Engineer: What are the two sequences?

Analyst: Both are numbered sequentially along the chain shown, so the nanobody's numbers follow no antibody scheme.
Target, stress-response A/B barrel domain-containing protein: MSGPIRHIVMWRLRGETPDERAAARSKVKTLFEGLRGRIDGLTHIEVGVDVSDVDYACDVVLFSEFTDHAALAAYATHPEHLRVREALGDLRIGRFQVDYPIKETGA
Starting binder, a nanobody: EVQLVESGGGVVQPGGSLRLSCVASRIIFRNAFMAWYRQTPGNQRDWLATIASNGGTLYADSVKGRFTVSRDNAKNTVYLQMNSLRPEDTALYYCRDDDLGYWGQGTLVTVSS

A model of the two together, with the target as the first chain:
């Protein structure tokens, strides 16, 4: 697995009121997007915030891309990513994830 | 169902030491990021320490230098060594699977003056 990888994570976040949920969503977005440009091999990062408000929706989605599987593995324990974990504490209460290779097109 | 069981709490005098254990089941422990929290009555749980899957550690400033988190992947166990204990360390101590969000039931530590 030496090609580019897309890393997609959806979280449910702690928050009892609409204001608490909005603050939680914004915090996740700010912290993860703050990793842009700080991690070797991280080629794309964005956090989407849910607008559907259906009962089965997660709060946010991390959409990220890495140069290869090794870069994704190094990201998991990278000091800047660990700082994000520290700042988030127990805010993330549910997790769903898909990692998949990015297909090259035009060949 | 993921199950996390803490043990090792008890009563200790100021300046004393305790070692807490948390045994995990029904997770792929070697890949897990494990964390310790504590809680006093009427307050939210405070983060103390995290140990990454590769053994890397992070500590809250309030416990840095006094507490050490470690793991034994063969035993599916994470530990918290607590030294130089103070009365303000009195709390219910929890371990957490920091990715999946599961909590143990807690173990009580009382530091009596």
């Amino acid at each position: 697995m030496s090609g580019p990888i897309r890393h997609i994570v959806m979280w449910r976040l702690r928050g009892e009121t609409p204001d608490e949920r909005a603050a939680a969503r914004s915090k996740v977005k700010t912290l993860f997007e703050g990793l842009r440009g700080r991690i070797d091999g991280l080629t794309h990062i964005e956090v989407g915030v849910d607008v559907s408000d259906v009962d089965y929706a997660c709060d946010v989605v991390l959409f990220s891309e890495f140069t290869d599987h090794a870069a994704l593995a190094a990201y998991a324990t990278h000091p800047e990513h660990l700082r994000v974990r520290e700042a988030l504490g127990d805010l993330r209460i549910g997790r769903f994830q898909v990692d998949y290779p990015i297909k090259e097109t035009g060949a | 169902e993921v199950q996390l069981v803490e043990s090792g709490g008890g009563v200790v005098q100021p300046g004393g030491s305790l070692r807490l254990s948390c045994v995990a089941s029904r997770i792929i422990f070697r890949n897990a990021f494990m964390a310790w929290y504590r809680q006093t009555p009427g307050n939210q749980r405070d983060w103390l320490a995290t140990i990454a899957s590769n053994g890397g550690t992070l500590y809250a400033d309030s416990v840095k230098g006094r507490f050490t988190v470690s793991r034994d992947n063969a035993k599916n166990t994470v530990y918290l060594q607590m030294n130089s204990l103070r009365p303000e360390d009195t709390a219910l101590y929890y371990c957490r699977d920091d990715d999946l969000g599961y909590w143990g039931q807690g173990t009580l530590v009382t530091v009596s003056s």

Engineer: Where does the binder sit, and how solid is this picture?

Analyst: Every structure and every verdict here is computed; nothing is measured. The modelled site joins a helical stretch of the target (Ala76, Thr77, Leu82, Arg83, Arg85, Glu86) to a loop (Gly89, Asp90, Arg92) and a strand (Ile93, Gly94, Arg95). It is rich in arginine, with a few nonpolar spots. In the binder, Phe33 (CDR1) lies against target Leu82 and Arg85. In CDR2, Asn54 hydrogen-bonds to Thr77 and Leu58 covers Leu82. In CDR3, Arg96 meets Asp90 and the backbone of Arg92, while Asp99 forms salt bridges with Arg85 and Arg95. Framework residues Tyr37, Trp47 and Trp103 add contacts with Asp90 and Glu86.

Engineer: Take F33Y, D99N and L100N together on the starting design. What happens?

Analyst: Phe33 and Asp99 have the contacts just described; Leu100, in CDR3, only grazes target Ile93. The variant is strongly disfavored by the calculation, and the running best stays the starting design. No dependable placement emerges, so the new contacts are unknown. One likely factor is that D99N removes the negative charge facing two arginines, though the three substitutions can't be separated.

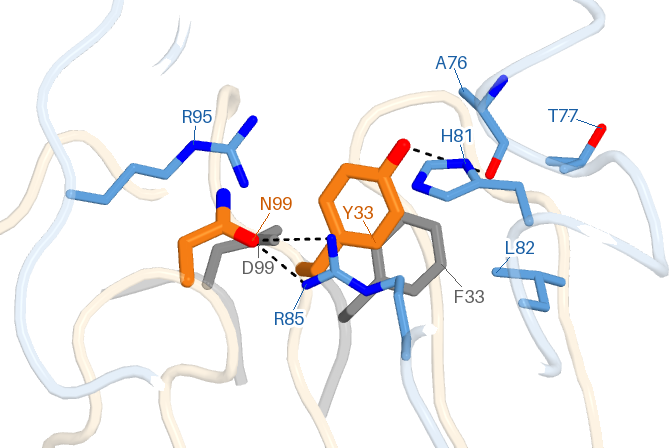
Close-up of F33Y and D99N, with target residues including Leu82, Arg85 and Arg95. Only one of the repeated predictions is pictured each time, with dashes for its possible hydrogen bonds; the discussion ignores those that don't recur across predictions.

Engineer: And F33Q, S53H and L58M, again on the starting design?

Analyst: Phe33 and Leu58 both cover Leu82, and Ser53 in CDR2 makes slight contact with Thr77. This variant is predicted to bind much more weakly, so the running best is unchanged. Its pose is too uncertain to read contacts from. F33Q puts a polar side chain where a nonpolar one met Leu82, which may contribute, but the blame can't be divided.

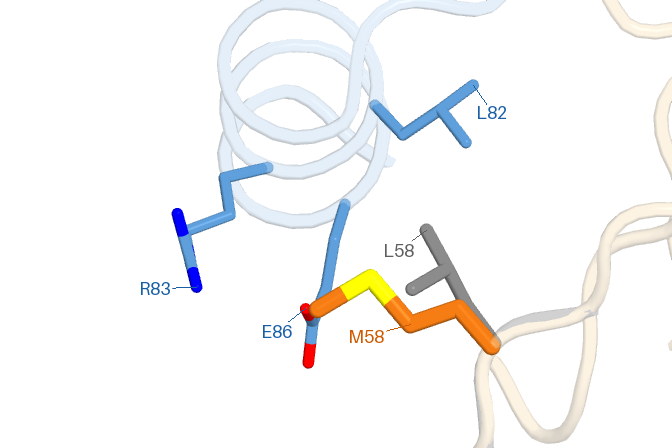
Close-up of L58M, laid onto the earlier design's pose, with target residues Leu82, Arg83 and Glu86.

Engineer: What does G101L do alone? Gly101 is near the end of CDR3.

Analyst: Gly101 has no lasting contact with the target. On the starting design, the larger nonpolar side chain makes a poorer predicted binder, by a plain margin, and is not carried forward. The model gives no trustworthy position for Leu101, so the contacts leave the result unexplained.

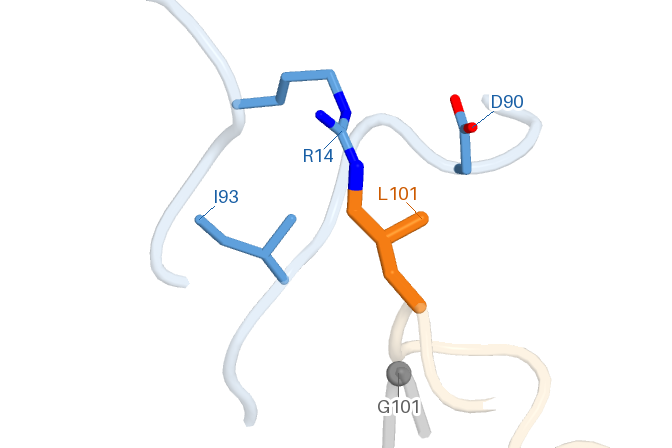
Close-up of G101L, with target residues Arg14, Asp90 and Ile93.

Engineer: Now T50A, a single substitution at the start of CDR2?

Analyst: Thr50 doesn't steadily touch the target. The substitution is predicted to be helpful, plainly so, and T50A joins the running best. Ala50 doesn't touch the target either. Any benefit must be indirect, and the contacts don't show how it arises.

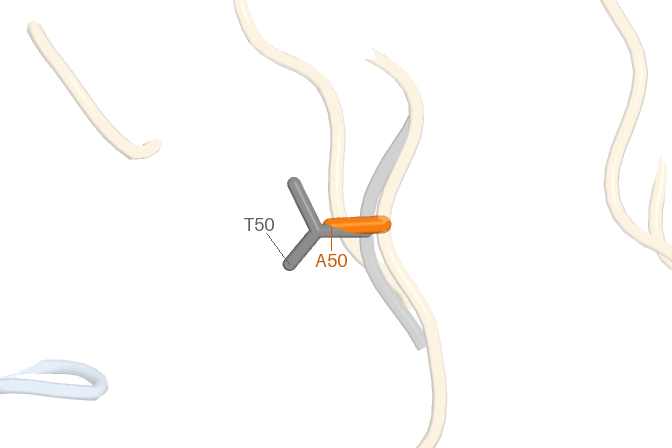
Close-up of T50A; no target residue is close enough to be drawn.

Engineer: With Ala50 in place, what about F33Y, D98N and L100Y?

Analyst: Phe33 still rests on Leu82 and Arg85. Asp98, in CDR3, lightly touches Gly89 and Arg92, and Leu100 lightly touches Ile93. The calculation comes out heavily against the variant, which is predicted to be harmful; the running best keeps its sequence. Where the new side chains settle is unclear. Losing the negative charge at 98, close to Arg92, is a plausible part of the cause, but F33Y and L100Y change at the same time.

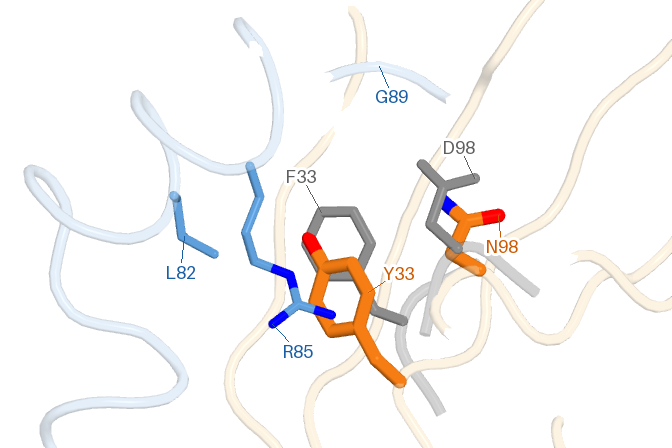
Close-up of F33Y and D98N, with target residues Leu82, Arg85 and Gly89.

Engineer: Consider N54H, R96Y and D99W on that same running best.

Analyst: All three old residues are engaged: Asn54 with Thr77, Arg96 with Asp90 and the backbone of Arg92, and Asp99 with Arg85 and Arg95. Replacing them together gives a far poorer predicted binder, and none is kept. The new contacts can't be assigned. D99W trades an acid for an uncharged aromatic beside two arginines, a likely cost, though its share is unknown.

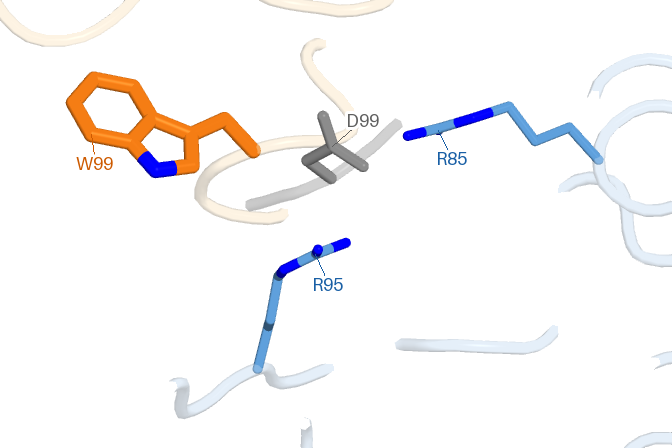
Close-up of D99W, laid onto the earlier design's pose, with target residues Arg85 and Arg95.

Engineer: How about F33V, R96K and G101L in one variant?

Analyst: Phe33 touches Leu82 and Arg85, Arg96 touches Asp90 and the backbone of Arg92, and Gly101 touches nothing steadily. The combination is strongly favored by the calculation, and all three substitutions enter the running best. Val33 keeps its contact with Arg85. The Lys96 side chain hydrogen-bonds to the backbone of Gly89, although its charge sits near that of Arg92. Leu101 now lies against Arg92, Ile93 and Gly94.

There are shifts elsewhere too: Tyr37 moves from Asp90 to Gly89, Ala52 meets Thr77 and Leu82, and Asp99 no longer packs against Arg95. The nonpolar contact Leu101 makes with Ile93 probably helps. Yet G101L is disfavored alone on the starting design, so its effect seems to depend on its surroundings, and the gain belongs to the set.

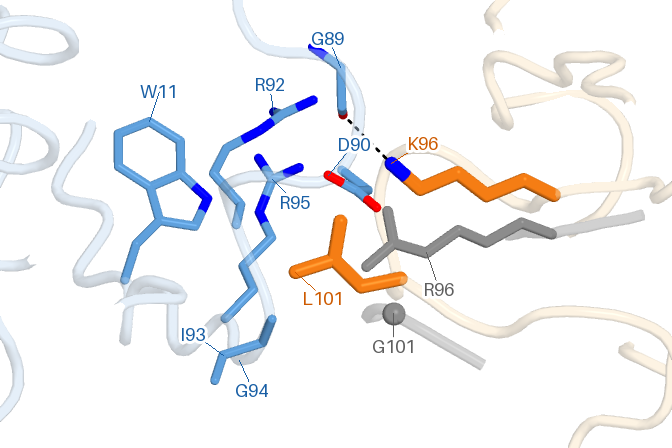
Close-up of R96K and G101L, with target residues including Gly89, Arg92, Ile93 and Gly94.

Engineer: Since Val33 sits by Arg85, what does V33E do?

Analyst: Val33 offers Arg85 a small nonpolar surface. With glutamate there instead, the variant is predicted to bind far more weakly, and valine stays in the running best. No reliable pose shows where Glu33 goes. Opposite charge near Arg85 evidently isn't enough; the likely reason is that a charged group suits this partly nonpolar spot, with Leu82 close by, poorly.

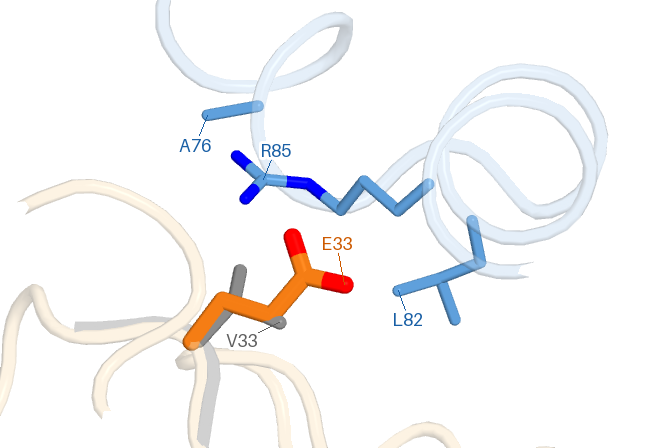
Close-up of V33E, laid onto the earlier design's pose, with target residues Ala76, Leu82 and Arg85.

Engineer: Next, G56R, K96R and L101R together?

Analyst: Gly56, in CDR2, brushes Leu82. Lys96 bonds to the Gly89 backbone, and Leu101 covers Arg92, Ile93 and Gly94. The calculation disfavors this variant by a wide margin, leaving the running best as it is. The modelled contacts are not dependable. Two of the substitutions add positive charge to a binder facing several arginines, so repulsion is a reasonable suspicion, but no single one can be blamed.

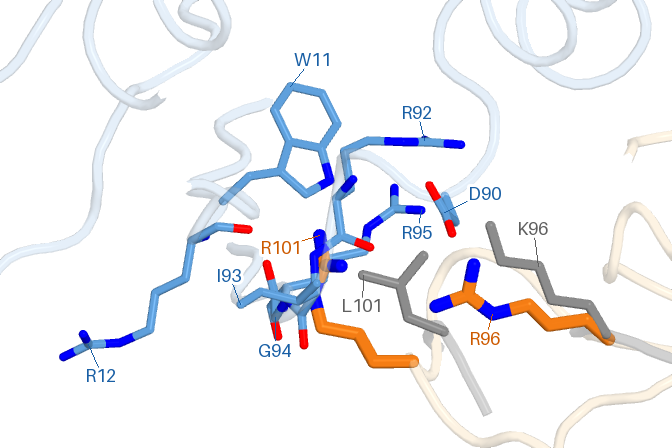
Close-up of L101R and K96R, laid onto the earlier design's pose, with target residues including Arg92, Ile93 and Arg95.

Engineer: What if only Asp98 changes, as D98Y?

Analyst: In the running best, Asp98 is well engaged: its side chain forms salt bridges with Arg85 and Arg92, and its backbone hydrogen-bonds to Arg85. D98Y alone is predicted to be very harmful, and aspartate is retained. The tyrosine has no settled placement. Because nothing else changes, the loss traces to this position, most likely to the missing negative charge between two arginines.

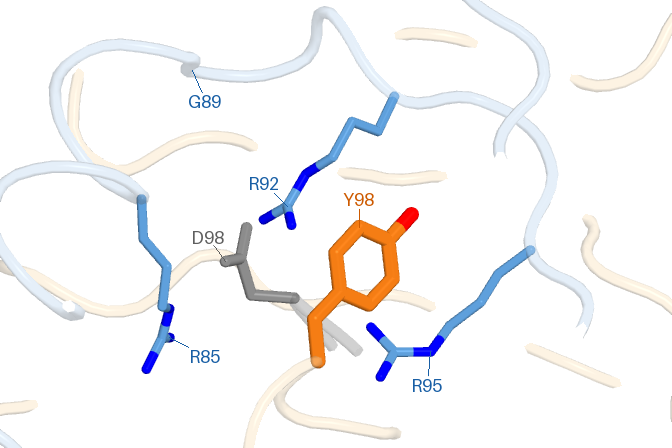
Close-up of D98Y, with target residues Arg85, Gly89, Arg92 and Arg95.

Engineer: And T57W, in CDR2?

Analyst: Thr57 makes no stable contact with the target. The tryptophan is a poorer predicted binder by a plain margin, so T57W is left out. Trp57 only skims Leu82. The large aromatic ring appears to gain too little contact to be worthwhile, though that doesn't fully explain a loss.

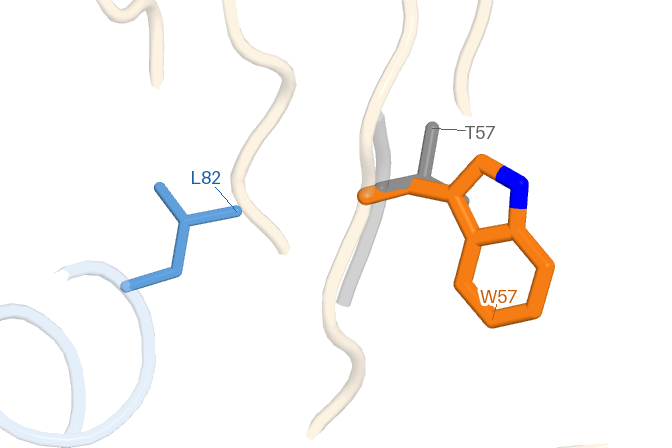
Close-up of T57W, with target residue Leu82.

Engineer: What about A52R, K96R and D98Y?

Analyst: Ala52, in CDR2, nestles against Thr77 and Leu82; Lys96 holds the Gly89 backbone; Asp98 pairs with Arg85 and Arg92. The result is a much weaker predicted binder, and the running best stands. No firm pose comes with it. D98Y is already strongly disfavored alone, so the lost acid probably matters here as well. What A52R and K96R add stays unknown.

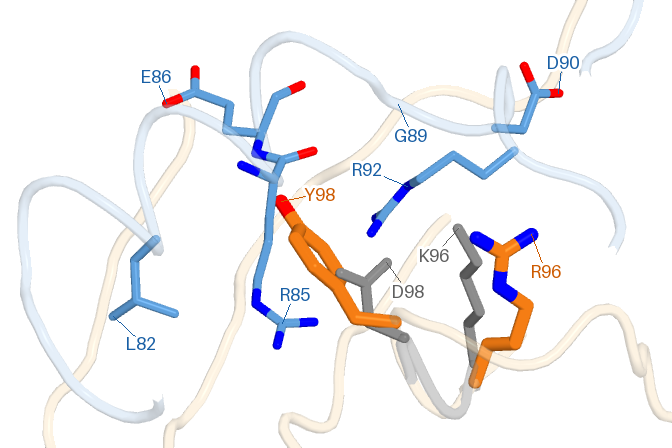
Close-up of D98Y and K96R, laid onto the earlier design's pose, with target residues including Arg85, Gly89 and Arg92.

Engineer: Does the gentler V33I behave differently from glutamate at that spot?

Analyst: Val33 and isoleucine are both nonpolar, differing mainly in size. V33I is still disfavored, plainly but less severely than V33E, and valine remains. Ile33 keeps the contact with Arg85, and Asp99 even regains packing against Arg95, so the contact list doesn't account for the loss. The extra bulk may fit less well.

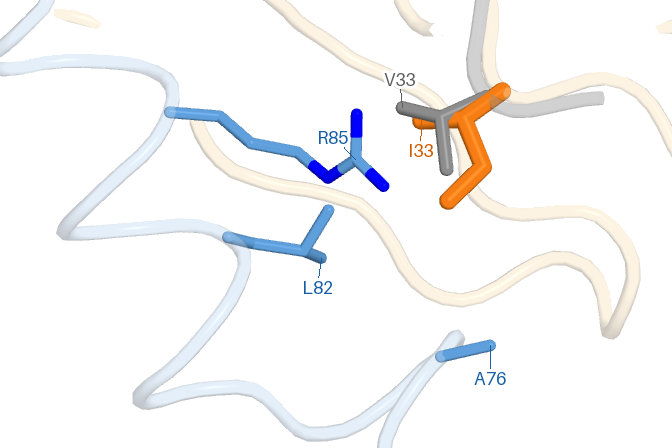
Close-up of V33I, with target residues Ala76, Leu82 and Arg85.

Engineer: Then A52D, L58I and D98N?

Analyst: Ala52 touches Thr77 and Leu82, Leu58 spans Leu82, Arg83 and Glu86, and Asp98 has its two salt bridges. Together the substitutions are predicted to be strongly harmful, and none is adopted. The new arrangement can't be read with confidence. D98N is similar in size to aspartate but uncharged, so losing the charge is again a likely contributor, alongside two untested shares.

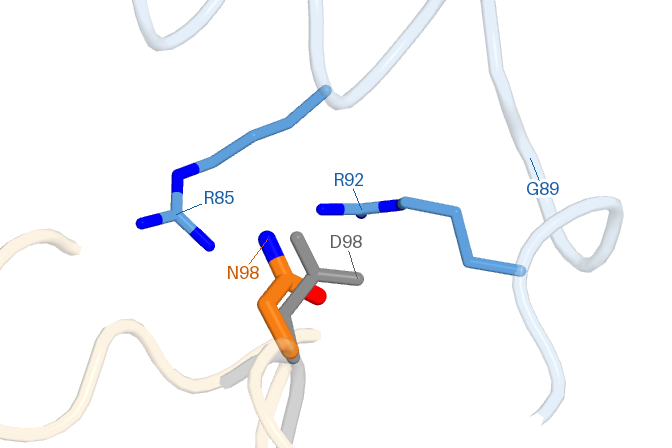
Close-up of D98N, laid onto the earlier design's pose, with target residues Arg85, Gly89 and Arg92.

Engineer: And S53N, G56V and D98P?

Analyst: Ser53 and Gly56 have only slight contacts, with Thr77 and Leu82 respectively, whereas Asp98 is a main anchor. The variant falls far behind the running best, which doesn't change. Its contacts are unresolved. Proline, too, lacks the acid's charge, which fits the pattern at 98, but S53N and G56V are not isolated.

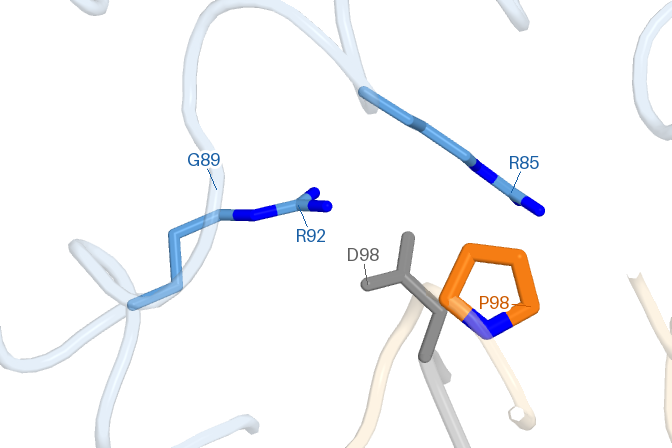
Close-up of D98P, with target residues Arg85, Gly89 and Arg92.

Engineer: What does L100R do by itself?

Analyst: In the running best, Leu100 has no steady contact with the target. L100R is a better predicted binder, by a plain margin, and is carried forward. Arg100 makes no steady contact either, so the interface doesn't explain the gain.

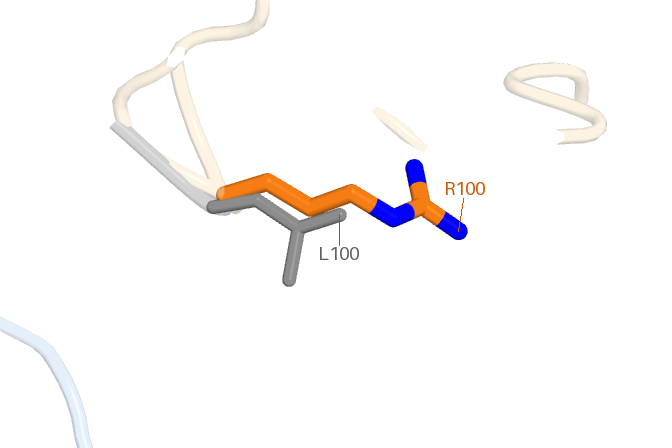
Close-up of L100R; no target residue is close enough to be drawn.

Engineer: If that is the last variant, where does the design end up?

Analyst: The running best is now the overall best, strongly favored over the starting design and with a confidently modelled interface. It carries F33V, T50A, R96K, L100R and G101L.
Final binder: EVQLVESGGGVVQPGGSLRLSCVASRIIFRNAVMAWYRQTPGNQRDWLAAIASNGGTLYADSVKGRFTVSRDNAKNTVYLQMNSLRPEDTALYYCKDDDRLYWGQGTLVTVSS

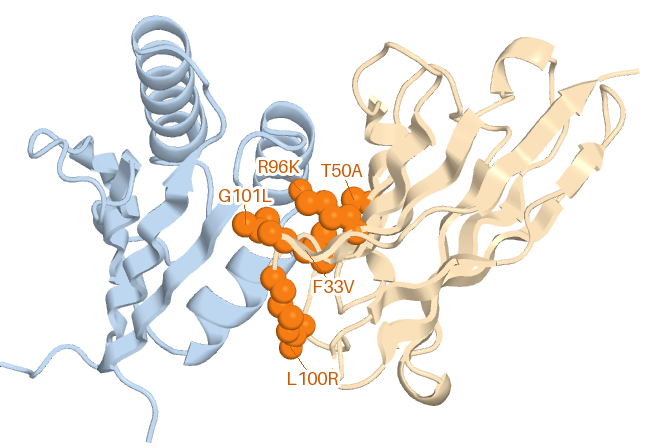
The whole final complex, target pale blue and binder pale orange, with the side chains that differ from the start as orange spheres.

Engineer: So what does this target want from a binder?

Analyst: The predictions favor acids facing its arginines. Asp98 is the clearest case: D98Y fails alone, and every combination that removes this acid is strongly disfavored. Asp99, which pairs with Arg85 and Arg95, looks similar, but it changes only in combinations.

Position 33 favors a small nonpolar side chain against Leu82 and Arg85. Valine is preferred to isoleucine and, by far, to glutamate; its advantage over phenylalanine is seen only within a set. Leu101 suits the nonpolar patch around Ile93 in the final setting, though not alone at the start. Lys96 reaches the Gly89 backbone, but its own contribution is never isolated.

In CDR2, it seems sensible to keep Ala52 small, Leu58 nonpolar and Asn54 able to hydrogen-bond to Thr77, all with doubt, since each is altered only alongside others. Tyr37, Trp47 and Trp103 contribute contacts but are never varied.

What to avoid is losing the acid at 98, putting a charge at 33 or placing tryptophan at 57. Extra positive charge directly against the arginines is a risk too, though that rests on combinations, and Arg100, away from the contacts, is favored. T50A and L100R are also reminders that a predicted gain can come without any visible contact.